Minibinder variants against a CTLH domain-containing protein

The target is a CTLH domain-containing protein from Mesangiospermae.

Target sequence: MSSLSRELVFLILQFLEEEKFKESVHKLEKESGFYFNMKYFEEKVQAGEWDEVEKYLTGFTKVDDNRYSMKIFFEIRKQKYLEALDRQDKAKAVEILVSDLKVFSTFNEELYKEITQLLTLGNFRYP

Starting binder: GAEELQRLHREYMREARRYMAEGDIGEAVRAMEKANDAALEGIAESDSIPELRRVLREQRELEQ

Predicted complex (target, then binder):
Amino acid sequence: MSSLSRELVFLILQFLEEEKFKESVHKLEKESGFYFNMKYFEEKVQAGEWDEVEKYLTGFTKVDDNRYSMKIFFEIRKQKYLEALDRQDKAKAVEILVSDLKVFSTFNEELYKEITQLLTLGNFRYP
Amino acid sequence: GAEELQRLHREYMREARRYMAEGDIGEAVRAMEKANDAALEGIAESDSIPELRRVLREQRELEQ
């Protein structure tokens, strides 16, 4: 993207936000990769919209770009797993563990084992 | 730590806007790239994800 294009994207983002075209603002943020909106990210995490959180992040970084990116995606997927356990949805928790979290096992095998063992604790700690 | 990274993020955002207003596009782009890095590093170094999703923590507090 040229320097003129980046300037135009910045101005378009300001215009879209002022006109309250919020969905367009965040799609352009993600597609351009130019402006990471911390407030939007935090709002989507707070709402638990995990698919949107990960999609938004992919406009700015990939899970394997560096240790910070890896940590962010790990924390998102761990939180998703813990919340499935908390609502006693074992099927979903197992799905997240083997599909989303498995990629991290080669970097910290002991932590992955500890997270896996939480499947048994959730059954003993019902309200 | 994470508080310093969040402060840096806000500083670089301010810098990027100033450079844009001055027409210095090259510096604005570099400042925005630094702002993005500080934001992501700050998220990684913080407890913001579990803190924003306090449901599990609040549920454990109620069980005490």

All structures and binding outcomes described here are computed predictions, not measurements.

1. The first mutant is M20V/R53Y. In the starting binder, M20 on helix 1 touches target E7 and F10. R53 on helix 3 lies against target V45, W50 and Q79, hydrogen-bonds to the Q46 backbone and forms a salt bridge with E83. The modelled interaction gets weaker. The binder shifts, V20 keeps only F10, and Y53 meets target Q79, L82, E83 and Y126. Losing arginine's polar bonds may be part of the cost.

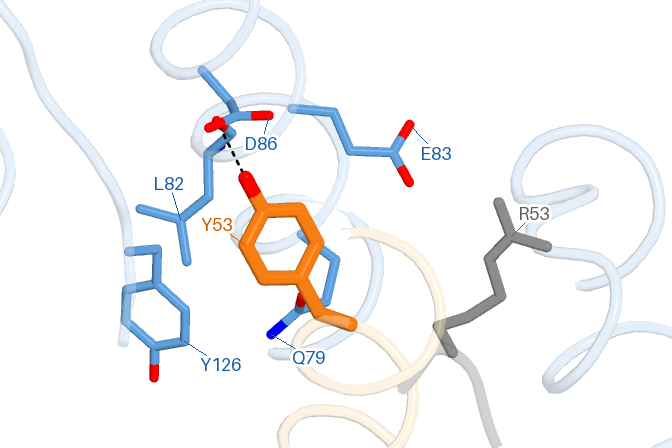
R53Y near target Q79, L82, E83 and Y126, with the old side chain overlaid in gray, the new one in orange and target residues in blue. In every panel, a dashed line is a polar contact in that particular model; the text follows the consensus of the predictions, so the two can differ.

2. N36L/I43V alters helix 2, where N36 hydrogen-bonds to the backbone of target F34 and F36, and I43 sits among target F36, M38, F41 and I72. The pair is predicted to diminish binding sharply. No reliable pose emerges, so any explanation is tentative: leucine cannot make asparagine's hydrogen bonds, and valine fills less space than isoleucine.

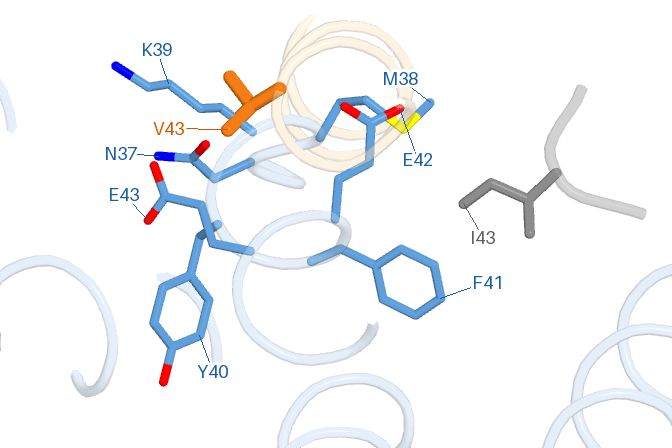
I43V laid onto the earlier pose, near target M38, F41 and E42.

3. N36I/L52R replaces the same backbone-bonding asparagine along with helix 3's L52, which rests on target E42, V45 and Q46. The modelled interaction gets much weaker, and the binder cannot be placed with confidence. A second nonpolar residue at position 36 points to the lost hydrogen bonds, though a charge beside V45 could also hurt.

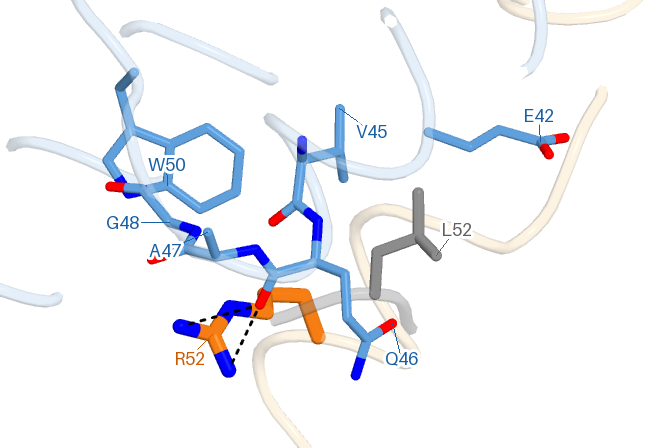
L52R with target E42, V45, Q46 and W50.

4. In E41L/R53A, the changes fall on helix 2's E41, which touches target Y68, and on the arginine bonded to target Q46 and E83. This mutant is predicted to diminish binding. L41 still touches Y68, while A53 reaches only target W50 and Q79. The missing arginine bonds seem the likelier cause.

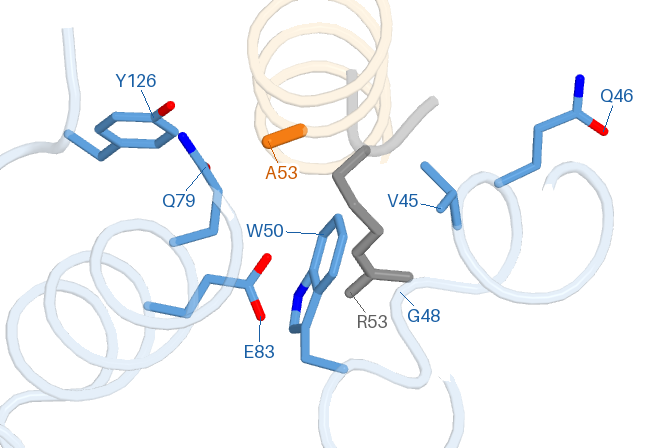
R53A with target Q46, W50, Q79 and E83.

5. R53A/Q59L pairs that same truncation with a change at helix 3's Q59, which only grazes target D86. Again the modelled interaction gets weaker. A53 keeps target W50 and Q79, L59 has no lasting contact, and binder R57 comes near the like-charged target R125. The change shared with the previous mutant suggests that alanine is a poor substitute for R53.

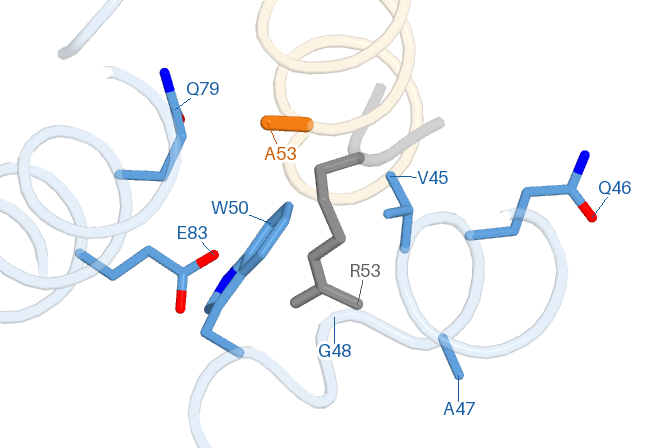
R53A with target V45, Q46, W50 and E83.

6. I25P/I49P replaces two isoleucines: I25 on helix 2 touches target S3 and E7, and I49 on helix 3 nestles among target V45, E75, I76 and Q79. The changes are predicted to diminish binding greatly. In a shifted pose, P25 keeps E7, and P49 meets target W50, E75 and Q79 but loses V45 and I76. Proline has less reach and no backbone NH, so both packing and helix geometry may suffer.

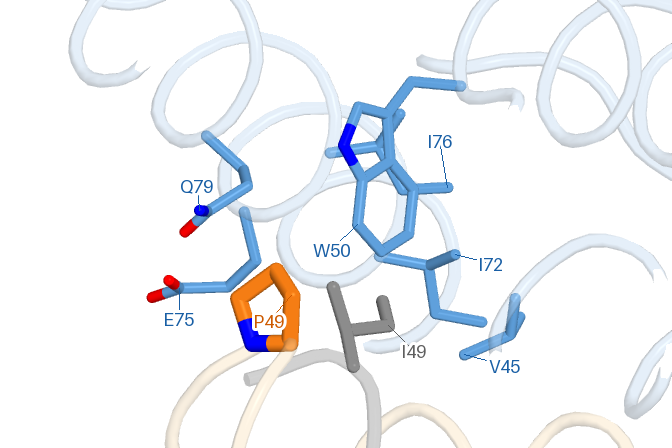
I49P with target V45, W50, E75, I76 and Q79.

7. M13I/I49P changes helix 1's M13, which lies on target Y35, and the isoleucine beside target V45 and I76. The modelled interaction becomes far weaker. The binder moves, and although I13 retains Y35, P49 makes no consistent contact, which makes the proline the main suspect.

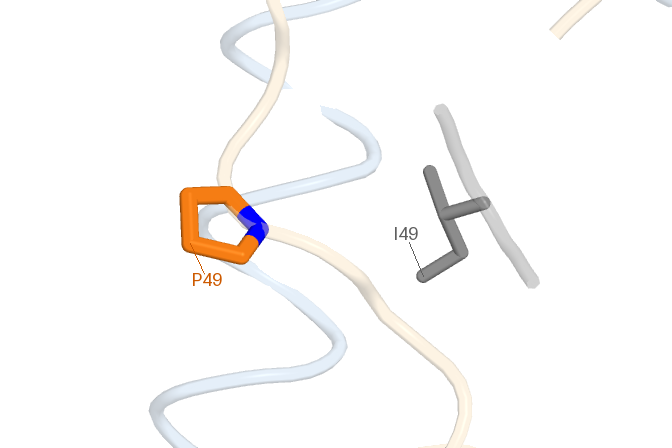
I49P with the old binder laid onto the new pose and no target residue close enough to draw.

8. M20D/M32I replaces two methionines. M20 touches target E7 and F10, while M32 on helix 2 sits against the target aromatics F10, F34 and Y35. The pair is predicted to boost binding, and this mutant replaces the starting binder as the current lead. D20 keeps F10 and hydrogen-bonds to target Q14, I32 keeps the same aromatic partners, and binder I25 and A28 now also reach F10. The new bond and fuller packing around F10 may both help, but the two changes are not tested separately.

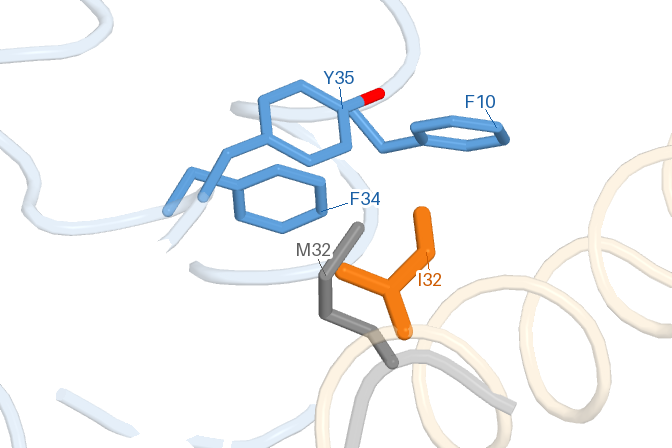
M32I with target F10, F34 and Y35.

9. A39Y/I49P is made on the new lead, where helix 2's A39 touches target F36 and I49 contacts target E75, I76 and Q79. The modelled interaction gets much weaker, with no dependable pose. This fits the earlier results for P49, although tyrosine may also be too bulky for alanine's place.

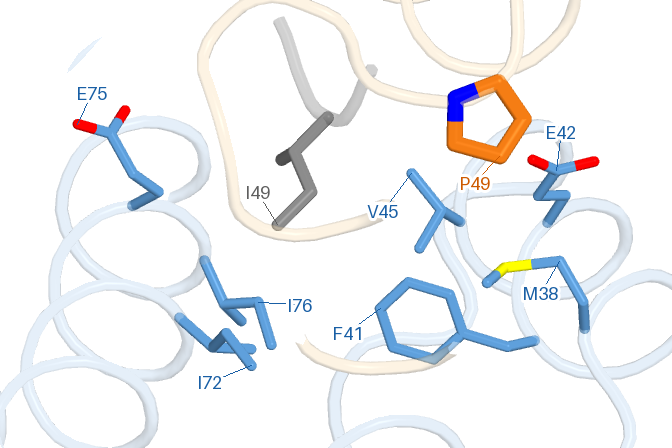
I49P laid onto the earlier pose, near target V45, I72, E75 and I76.

10. V29R/E41A changes two helix 2 residues: V29 lies among target R6, E7, F10 and F34, and E41 touches target Y68. This combination is predicted to diminish binding severely. A41 keeps Y68, but R29 gives up valine's packing and sits near target R6. Charge repulsion and lost aromatic contact are plausible reasons.

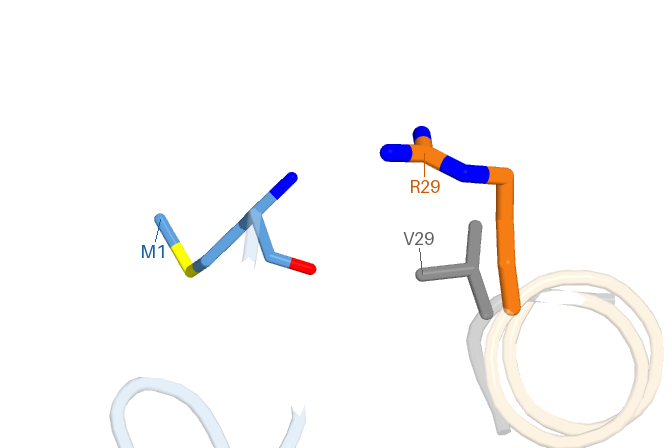
V29R with target M1, the old binder laid onto the new pose.

11. A39S/R53K alters the alanine against target F36 and the arginine that, in the current lead, bonds to the backbone of target V45 and Q46 and pairs with E83. The modelled interaction gets far weaker. S39 still touches F36, whereas K53 rests on V45 and Q46 without those bonds. Positive charge alone may not replace arginine's branched hydrogen-bonding group, and a polar serine beside F36 could add to the loss.

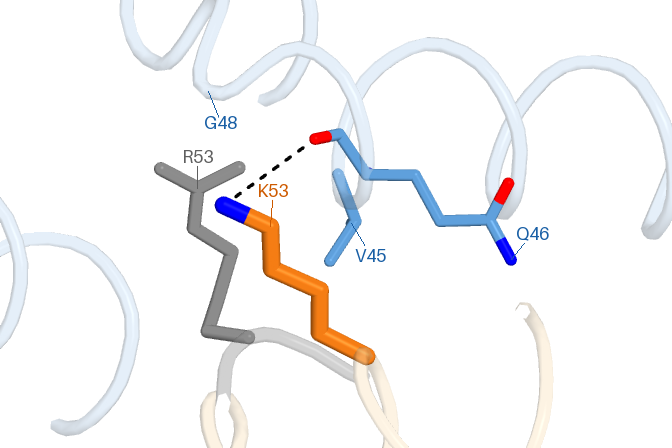
R53K with target V45, Q46 and G48, the old binder laid onto the new pose.

12. In E41L/I43M, the old glutamate touches target Y68 and the old isoleucine sits among target F36, M38, F41 and I72. The mutant is predicted to diminish binding greatly. L41 keeps Y68, while M43 trades F36 for target E42. This hydrophobic patch may prefer isoleucine's branched shape, though the modest contact differences do not fully explain so large a drop.

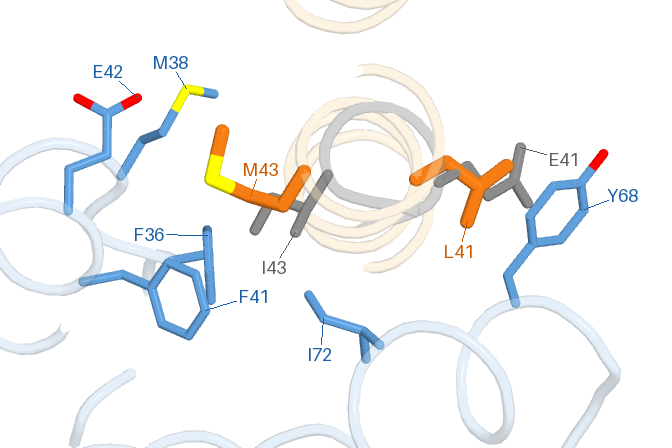
I43M and E41L with target F36, M38, F41, E42, Y68 and I72.

13. A44V/S46A changes helix 2's A44, which touches target Y68, K71 and I72 and bonds to K71 through its backbone, and loop residue S46, which has no stable contact. The modelled interaction gets stronger, and both changes join the current lead. V44 lies on Y68 and I72 without the K71 bond, and A46 brushes I72. Binder H9 and A39 gain target M38, and L40 gains target F60. Extra nonpolar surface near I72 may seat the helix better.

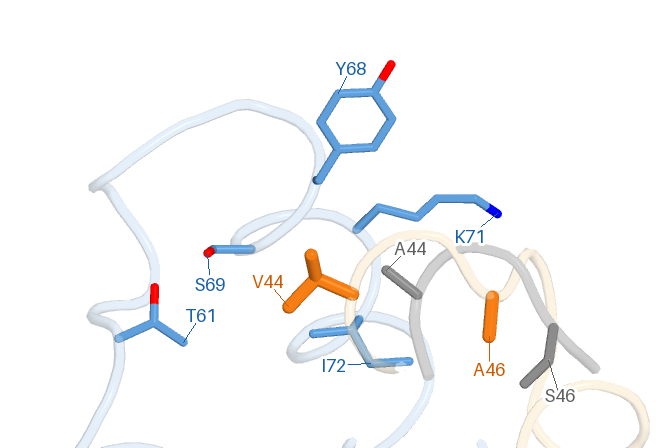
A44V and S46A with target Y68, K71 and I72.

14. Q6L/E41L puts leucines on helices 1 and 2, at positions that make no steady contact in the current lead. Predicted binding is essentially unchanged, and neither change is kept. L6 only grazes target M38 and L41 finds no regular partner, so they probably bury little surface. This also hints that E41L was the lesser factor in mutants 4 and 12.

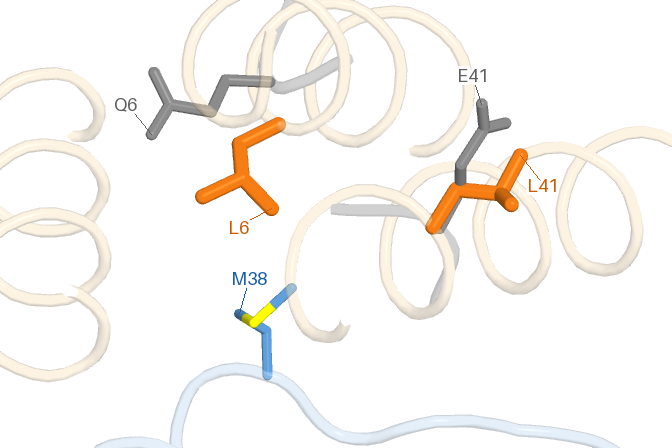
Q6L and E41L with target M38.

15. H9N/N36R replaces helix 1's H9, which rests on target M38, and N36, which touches target Y35 and F36 and bonds to the F34 and F36 backbone. The pair is predicted to boost binding and is carried into the current lead. N9 barely reaches M38. R36 hydrogen-bonds to the backbone of target G33 and lies along F36 and F60, while binder E33 gains target F34. Unlike leucine or isoleucine, arginine can still donate a hydrogen bond to this loop, which may explain the difference, though H9N could contribute.

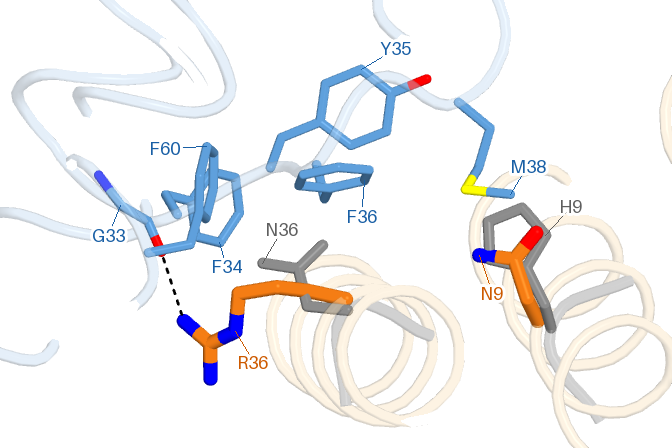
N36R and H9N with target G33, F34, F36, M38 and F60.

16. E33I/R60G changes two salt-bridging residues. E33 on helix 2 pairs with target R6 and touches F34, and R60 on helix 3 pairs with target E42. The modelled interaction gets much weaker. I33 keeps only F34, G60 scarcely meets E42, and binder R53 loses a hydrogen bond to the target Q46 backbone. The lost salt bridges probably matter, and glycine may also loosen the helix.

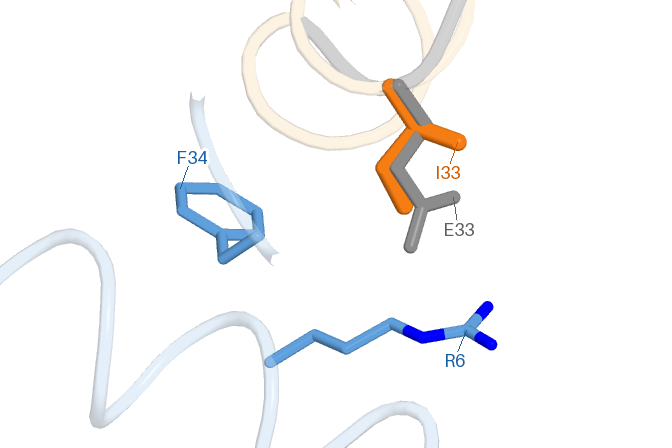
E33I with target R6 and F34.

The best design overall is mutant 15, which carries H9N/M20D/M32I/N36R/A44V/S46A. Its modelled interaction is far stronger than the starting binder's, and its interface is predicted with confidence.

Final binder: GAEELQRLNREYMREARRYDAEGDIGEAVRAIEKARDAALEGIVEADSIPELRRVLREQRELEQ

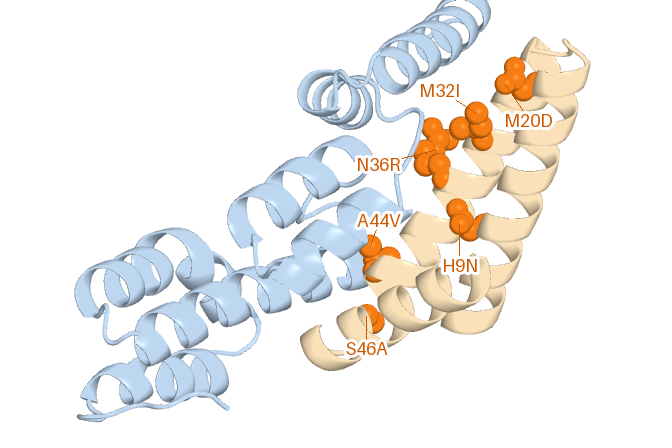
The final complex, with the target in pale blue, the binder in pale orange and side chains that differ from the start as orange spheres.

The predictions favor a binder whose helices 2 and 3 carry the interface, although the paired changes leave each position's role an inference. On helix 2, they favor branched nonpolar residues: V29 and I32 against target F10 and F34, I43 against target F36 and F41, and V44 against target Y68 and I72, with a small A46 in the following loop. On helix 3, I49 supplies similar packing near target W50 and I76, as L52 does at target F41 and V45.

The favored polar residues have specific partners. Binder R36 and R53 donate hydrogen bonds to the target backbone, D20 bonds to target Q14, and E33 and R60 pair with target R6 and E42, respectively. The predictions argue against proline at binder position 49, positive charge at 29, nonpolar residues at 36, valine or methionine at 43, replacing R53 even with lysine, and removing both salt bridges together.